# Tuning a minibinder against a bacterial phosphatase

The target is a dual specificity protein phosphatase from Salinisphaera hydrothermalis.

Target sequence: MHWRTSITDPLRIDAVDVPGTSAHIGMTLCPGKTYPWGRHGAWHRDLAVDLAVIEHWGAQTLISLIEDHEFETLQVAGLGEAAQARGLTWRHWPIRDRDIPDERFEADWAADIDTIASDLQAGCSLVLHCMGGLGRSGTVAARLLTYFGLPASEAVEHVRAARPGAIETGPQLEYVLSATAIRSVDLRMR

Starting binder: MKIDIYKLSKKQASEAMKIMEEKSKTDPKYAFTKKLMKKGVTTERFLEDVMSNVFDEHPELLKLQ

Predicted starting complex, target first:
């Protein structure tokens, strides 16, 4: 068994540019995860090392997309508190693994999106993570790009170019492709 | 190999579960897995990953019908 660690495999953050801003949206795997069943190797990561990478990358905000039970499954209890201790804003927008955003996500989005958009417009970057940084992270990254005015098909292309394999499932892809640019483009066009 | 948990035969699933139960007595990752399964906090991805590892270690299970 080959253990992959934060030292052997430094946390990789792949990013897309937010249109009309100097901010980036990063996508990465779950910082600090310990997961013995990985198809490409078992993970035994260090949460402090991974959060330092996120901090030094320049994130102001870390958004966790894993569900509550996944903090136990991935052995990252206290992830949010550790992020906050480093000065990151931590937000939790849970999405069921391999699934699309649901009513719970839409409530979280509605509560936070004006602040998130204002921060991005001010050049304050964010990082999204789920378990692998691909399906749920790619889906939300693409939705944020469409919120900022990219057509959905371009958002998918940009996300997948930045992080190969992002937007893992057919439903996730269709969710993004059904999205329309609504907020930032409408404001600028007016 | 990647296992589709919805395509396992009853015999494949039953034999895999027996192997996992026996291994849980001595192997911490299987003991941890048993704990999570009893709590009902597993996902499809988690179960696929576990089964893929079990079948990688026990390829004879692929031949069960």
């Amino acid at each position: 068994m080959h253990w992959r660690t934060s030292i052997t495999d430094p946390l990789r953050i792949d990013a897309v540019d937010v249109p009309g801003t100097s901010a980036h949206i990063g996508m990465t795997l779950c910082p600090g995860k310990t997961y013995p069943w990985g198809r490409h190797g078992a993970w035994h990561r260090d949460l402090a090392v991974d959060l330092a990478v996120i901090e030094h990358w320049g994130a102001q905000t870390l958004i966790s997309l894993i569900e509550d039970h996944e903090f136990e499954t991935l052995q990252v209890a206290g992830l949010g508190e550790a992020a906050q201790a480093r000065g990151l804003t931590w937000r939790h927008w849970p999405i069921r693994d391999r699934d699309i955003p649901d009513e719970r996500f839409e409530a979280d989005w509605a509560a936070d999106i004006d602040t998130i958009a204002s921060d991005l417009q001010a050049g304050c970057s964010l990082v999204l993570h789920c378990m692998g940084g691909l399906g749920r992270s790619g889906t939300v990254a693409a939705r944020l790009l469409t919120y900022f005015g990219l057509p959905a098909s371009e958002a998918v292309e940009h996300v997948r170019a930045a992080r190969p394999g992002a937007i893992e499932t057919g439903p996730q892809l269709e969710y993004v492709l059904s999205a329309t640019a609504i907020r930032s483009v409408d404001l600028r066009m007016r | 190999m990647k296992i589709d948990i919805y395509k396992l035969s009853k015999k494949q699933a039953s034999e895999a579960m027996k192997i996992m139960e026996e291994k849980s007595k001595t192997d911490p990752k299987y003991a941890f897995t048993k704990k999570l399964m009893k709590k009902g906090v597993t996902t499809e991805r988690f179960l696929e990953d576990v089964m893929s590892n079990v079948f990688d270690e026990h390829p004879e299970l692929l031949k069960l019908q």

Every structure and effect on binding described here comes from computation rather than experiment.

## 1. Phe46 to Ile

The first candidate swaps Phe46 to Ile in the binder's third helix, where the ring rests against target Tyr35, Trp37 and Thr73. What this does, basically, is cut predicted binding sharply, so the starting design remains the baseline. Ile keeps Tyr35 and Thr73 but loses Trp37, and binder Arg45 loses its salt bridge to target Glu168. A short, branched side chain probably cannot span this aromatic patch.

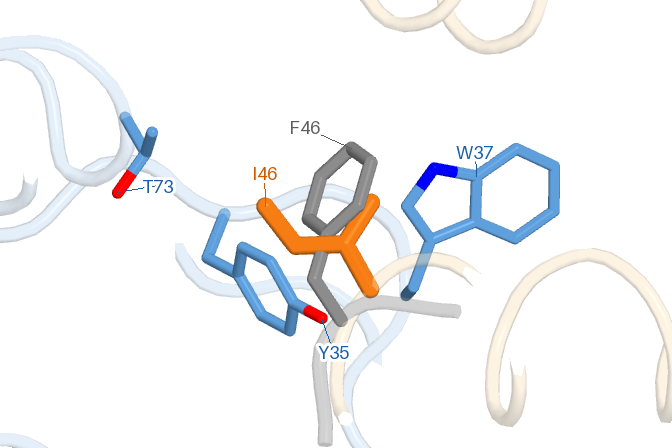
Phe46 to Ile beside target Tyr35, Trp37 and Thr73, with the old side chain gray, the new one orange and target residues blue. Each close-up shows one of several predicted models, with close polar atoms joined by dashes; the text counts only contacts that most of the models share.

## 2. Phe32 to Leu

Phe32, in the binder's second helix, lies against target Thr73 and Gln75. With Leu there, the binder is predicted to hold more tightly, and this becomes the baseline. Leu keeps Gln75 and trades Thr73 for Pro36. Binder Lys39 and Val41 settle against target Glu72, and Val41 gains a backbone hydrogen bond to Thr73, though binder Asn53 loses its bond to the target Trp37 backbone. The smaller hydrophobe may let the helix seat more closely.

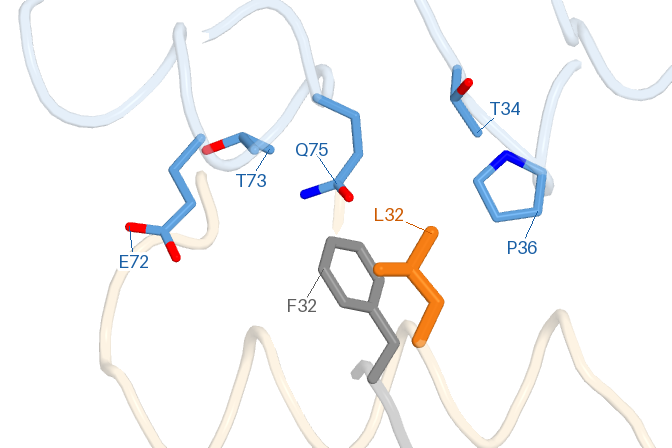
Phe32 to Leu, with target Pro36, Glu72, Thr73 and Gln75.

## 3. Glu44 to Phe

Glu44, in the binder's third helix, has no lasting contact with the target. Once Phe takes its place, predicted affinity is far lower, and we keep the baseline. The complex can no longer be modelled reliably, and the old contacts do not explain why.

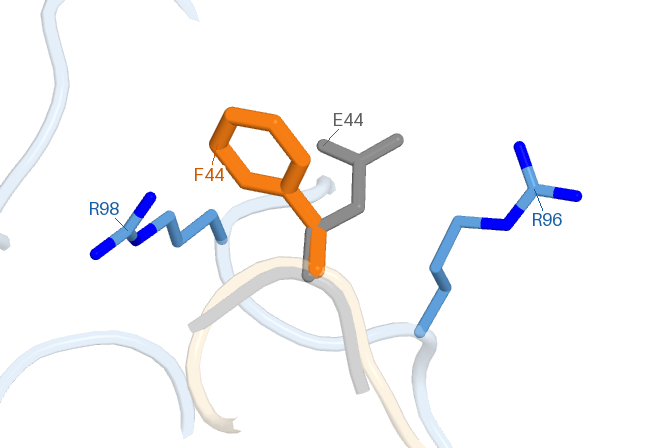
Glu44 to Phe, with target Arg96 and Arg98.

## 4. Tyr30 to Thr and Glu48 to Gln

Binder Tyr30, in the second helix, leans on target Trp37, while binder Glu48, in the third, forms a salt bridge with target Arg98. Seemingly, the variant with Thr and Gln has much weaker computed affinity than the baseline, and it is dropped. No dependable binding mode emerges. Losing either the ring or the charge could be responsible.

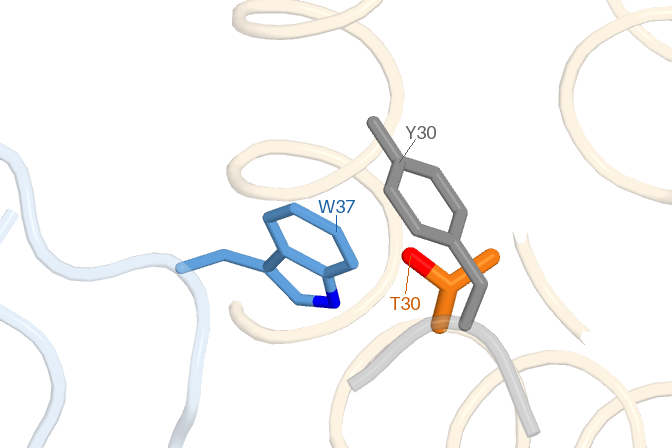
Tyr30 to Thr near target Trp37, with the variant laid onto the earlier design's pose.

## 5. Leu36 to Thr

Leu36, in the binder's second helix, sits against target Glu72 and Thr73. The computed verdict on Thr is strongly detrimental, so Leu stays. The binder's placement becomes uncertain. Thr is shorter, more polar and less comfortable in a helix, so it probably covers this surface poorly.

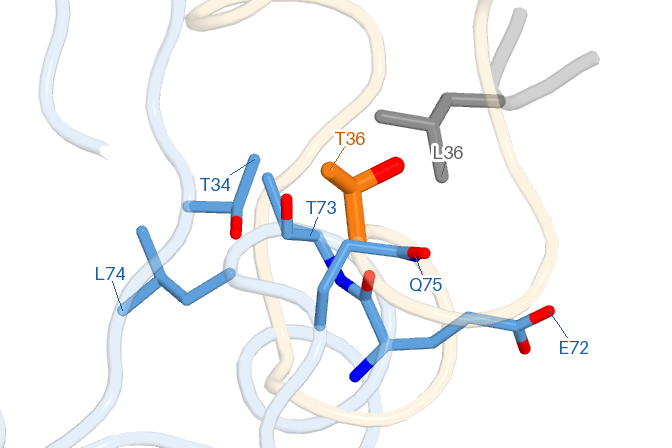
Leu36 to Thr near target Glu72 and Thr73, overlaid on the earlier design's pose.

## 6. Glu48 to Tyr

Here binder Glu48, the partner of target Arg98, changes on its own to Tyr. In the prediction, the swap appears to compromise binding badly, and the baseline stands. Tyr only grazes target Arg39, and binder Arg45 no longer lies against Arg98. A neutral ring apparently cannot stand in for the charge pair.

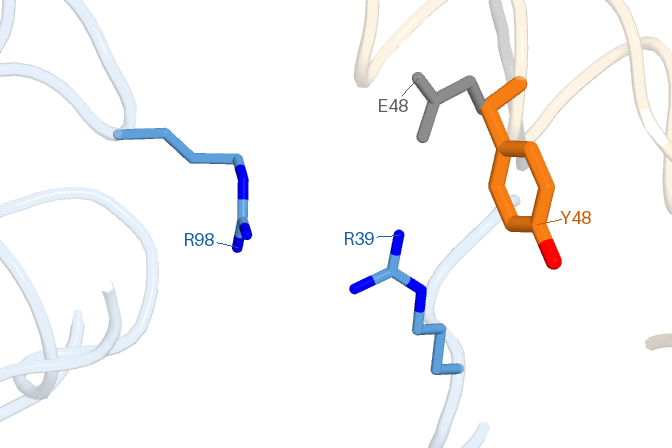
Glu48 to Tyr, with target Arg39 and Arg98.

## 7. Lys29 to Val and Leu36 to Asn

Both positions are in the binder's second helix: Lys29 runs along target Trp3, Pro36 and Trp37, and Leu36 covers target Glu72 and Thr73. What Val and Asn do together is greatly reduce predicted binding, so neither is kept. The model finds no convincing arrangement. Both swaps remove nonpolar reach, but their effects cannot be separated.

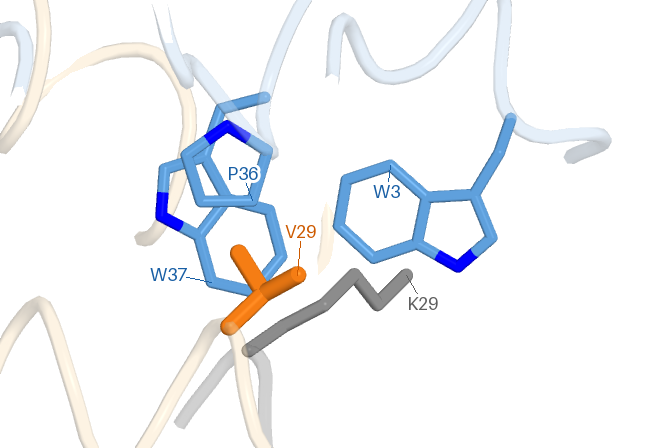
Lys29 to Val near target Trp3, Pro36 and Trp37, overlaid on the earlier design's pose.

## 8. Glu48 to Ser

This candidate puts a small polar residue where binder Glu48 pairs with target Arg98. With Ser, the binder is expected to bind far more loosely, and Glu stays. Ser makes no stable contact, binder Thr43 leaves target Glu70, and binder Arg45 ends up near the like charge of target Arg136. Since large and small neutral residues both fare badly, the negative charge is probably what matters.

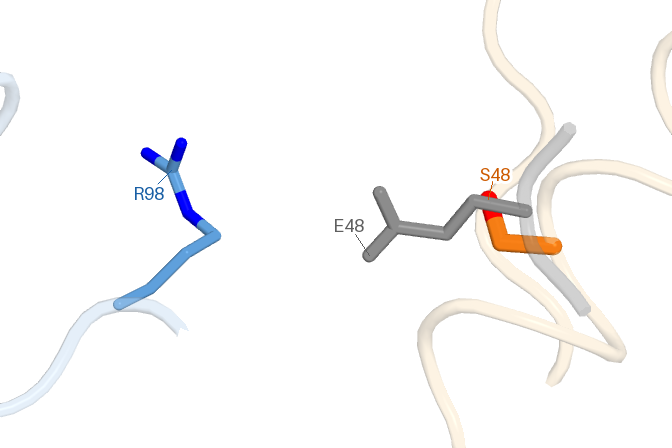
Glu48 to Ser, with target Arg98.

## 9. Val41 to Leu

Val41, in the loop between the binder's second and third helices, touches target His69 and Glu72 and makes a backbone hydrogen bond to Thr73. Once Leu is in the sequence, computed affinity is much lower, so Val is retained. Leu keeps those contacts, but binder Leu36 and Lys39 lose their snug fit against target Glu72, and binder Thr43 leaves target Glu70. The extra bulk may prop the neighbours away.

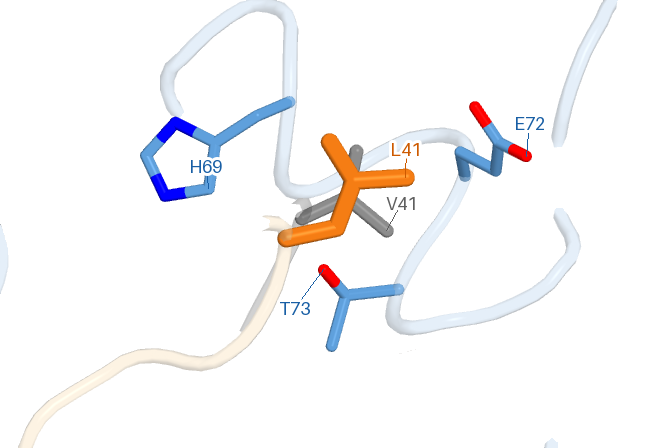
Val41 to Leu, with target His69, Glu72 and Thr73.

## 10. Met1 to Glu

Met1, at the binder's N-terminus, has no persistent target contact in the baseline. The Glu variant's predicted affinity is about the same, and the baseline is unchanged. Glu merely brushes target Arg39. Opposite charges presumably gain little when they meet so loosely at a chain end.

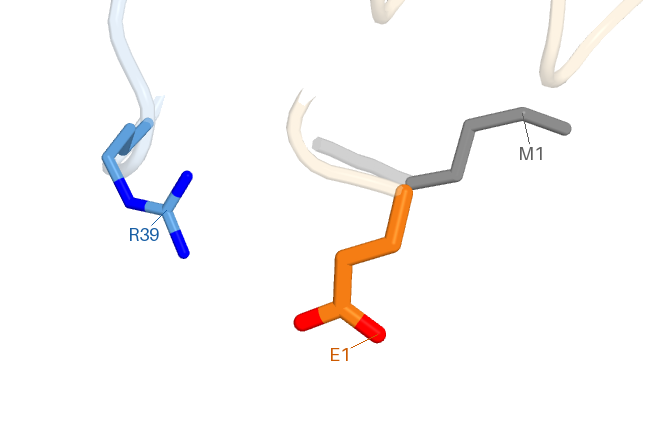
Binder Met1 to Glu, with target Arg39.

## 11. Leu36 to Phe and Lys39 to Gln

Binder Leu36 contacts target Glu72 and Thr73, and Lys39, further along the same helix, forms a salt bridge with Glu72. The computed verdict on Phe and Gln together is detrimental, and both are discarded. Phe adds a contact with target Trp37, but Gln hardly reaches Glu72. Binder Leu32 loses target Pro36, and binder Val41 loses Glu72 and its hydrogen bond to Thr73. Crowding by the ring, the lost charge pair, or both could account for it.

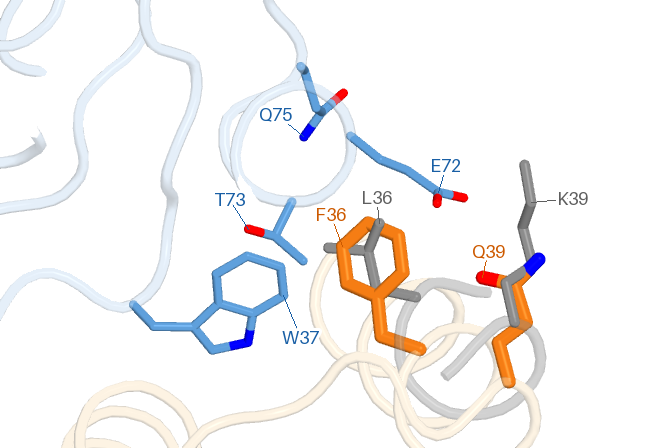
Leu36 to Phe and Lys39 to Gln, with target Trp37, Glu72, Thr73 and Gln75.

## 12. Phe46 to Tyr

This swap adds a hydroxyl to the binder ring that meets target Tyr35, Trp37 and Thr73. In the model, it appears to boost binding, and it becomes the baseline. Tyr keeps those partners and also reaches target Pro36. No new hydrogen bond shows up, so the likely gain is fuller coverage of the patch, which fits the loss seen with the shorter Ile.

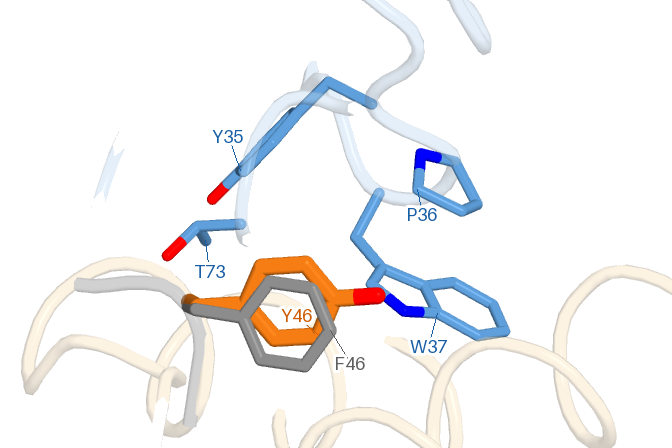
Phe46 to Tyr, with target Tyr35, Pro36, Trp37 and Thr73.

## 13. Lys39 to Asn and Val50 to Phe

Binder Lys39 pairs with target Glu72, and binder Val50, in the third helix, touches target Trp37. What Asn and Phe do together is strengthen predicted binding, and both enter the baseline. Asn stays against Glu72, replacing the salt bridge with a hydrogen bond. Phe meets Trp37, and binder Thr33 now nestles against that ring as well. Better enclosure of the tryptophan is a plausible reason, but neither swap can be credited alone.

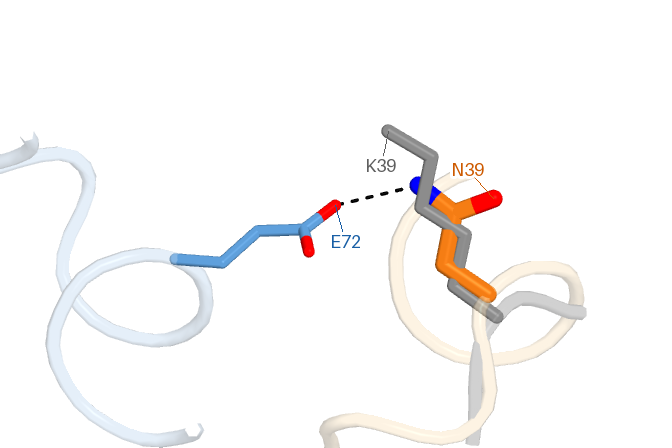
Lys39 to Asn, with target Glu72.

## 14. Asn39 to Leu and Phe50 to Trp

Binder Asn39 hydrogen-bonds to target Glu72, and binder Phe50 rests on target Trp37. With Leu and Trp, the binder is predicted to hold more loosely, so the baseline stays. The new Trp still contacts Trp37, but Leu scarcely meets Glu72, and binder Lys2 comes near the like charge of target Arg98. The missing hydrogen bond may be the cost, though the larger ring could contribute.

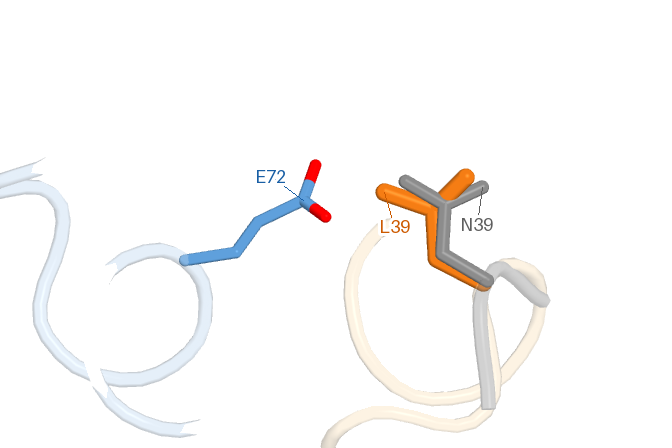
Asn39 to Leu, with target Glu72.

## 15. Leu32 to Thr

Binder Leu32 fits against target Pro36 and Gln75. Once Thr replaces it, expected affinity is far lower, and we keep Leu. The complex loses any well-defined geometry. Given that Leu also outranks Phe, this spot seems to suit a medium-sized hydrophobe, with Thr too short or too polar.

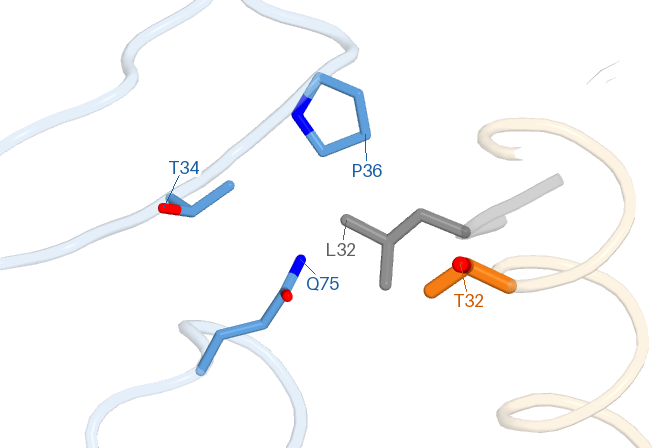
Leu32 to Thr, with target Thr34, Pro36 and Gln75.

## 16. Leu36 to Glu

This candidate places an acid where binder Leu36 covers target Glu72 and Thr73. Seemingly, its computed affinity falls far below the baseline's, and it is set aside. There is no trustworthy model of the complex. Repulsion from Glu72 is plausible, but neutral Thr also does badly here, so lost hydrophobic contact is the likelier common cause.

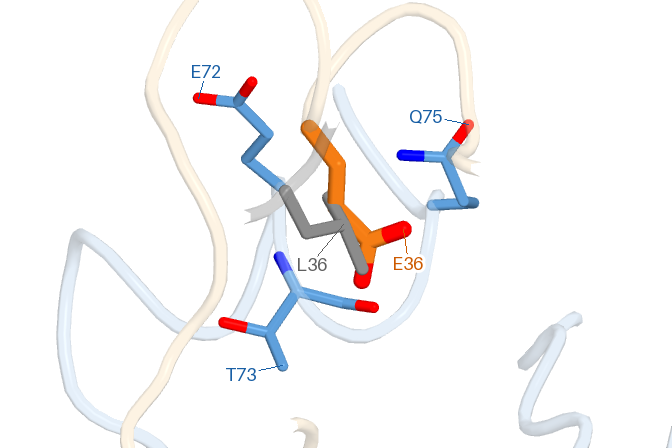
Leu36 to Glu near target Glu72, Thr73 and Gln75, overlaid on the earlier design's pose.

## 17. Lys29 to Glu

Binder Lys29 now stretches across target Met1, Trp3, Pro36 and Trp37. The predicted verdict on Glu is severely detrimental, so Lys remains. The binder no longer finds a clear position. Lysine's long aliphatic stem and positive tip generally suit tryptophan rings, and a shorter, negative side chain probably does not.

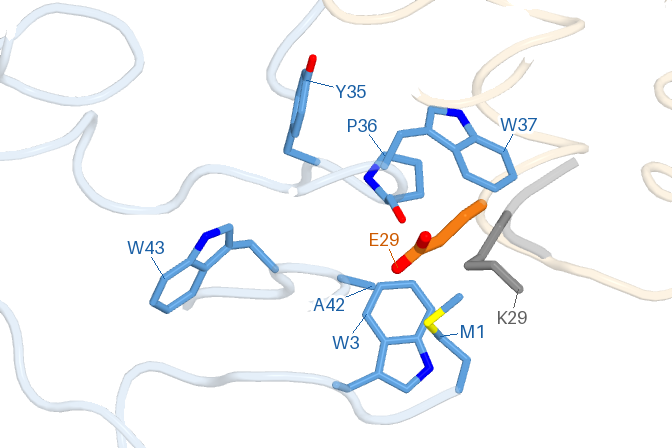
Lys29 to Glu near target Met1, Trp3, Pro36 and Trp37, overlaid on the earlier design's pose.

## The best design and what the target wants

The best design is candidate 13, carrying Phe32 to Leu, Lys39 to Asn, Phe46 to Tyr and Val50 to Phe. It is predicted to bind far better than the start, with a confidently modelled interface.

Final binder: MKIDIYKLSKKQASEAMKIMEEKSKTDPKYALTKKLMKNGVTTERYLEDFMSNVFDEHPELLKLQ

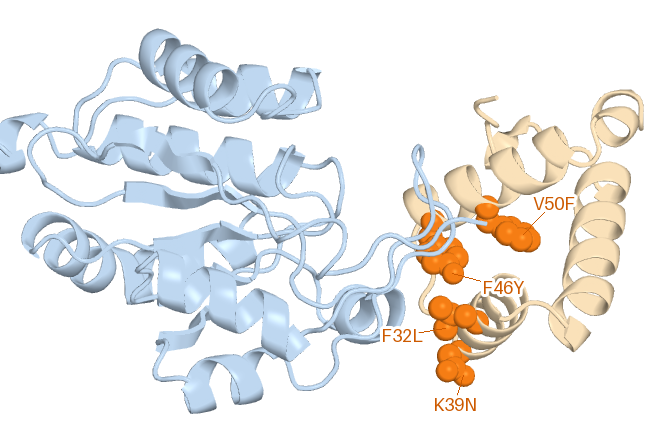
The final complex, with the target pale blue, the binder pale orange and side chains that differ from the start as orange spheres.

The predictions favor a binder that wraps the target's Tyr35, Pro36 and Trp37 loop. That means an aromatic at binder position 46, preferably Tyr, a long Lys at 29 and Leu at 32. Binder Tyr30, Thr33, Phe50 and Asn53 complete the surroundings of Trp37, while Asp49 hydrogen-bonds to Tyr35.

Along the target's His69 to Thr73 helix, they favor Leu at binder position 36, a compact Val at 41 and a polar partner for Glu72 at 39, although Asn there is supported only together with Phe50. At the charged patch, they favor keeping binder Glu48 opposite target Arg98, and the best design also retains binder Arg45's salt bridges to target Asp97 and Glu168.

The changes to avoid, by these predictions, are polar residues at binder positions 32 and 36, a short branched residue at 46, an acid at 29, a neutral residue at 48, extra bulk at 41, and Phe at 44, even though Glu44 makes no lasting contact.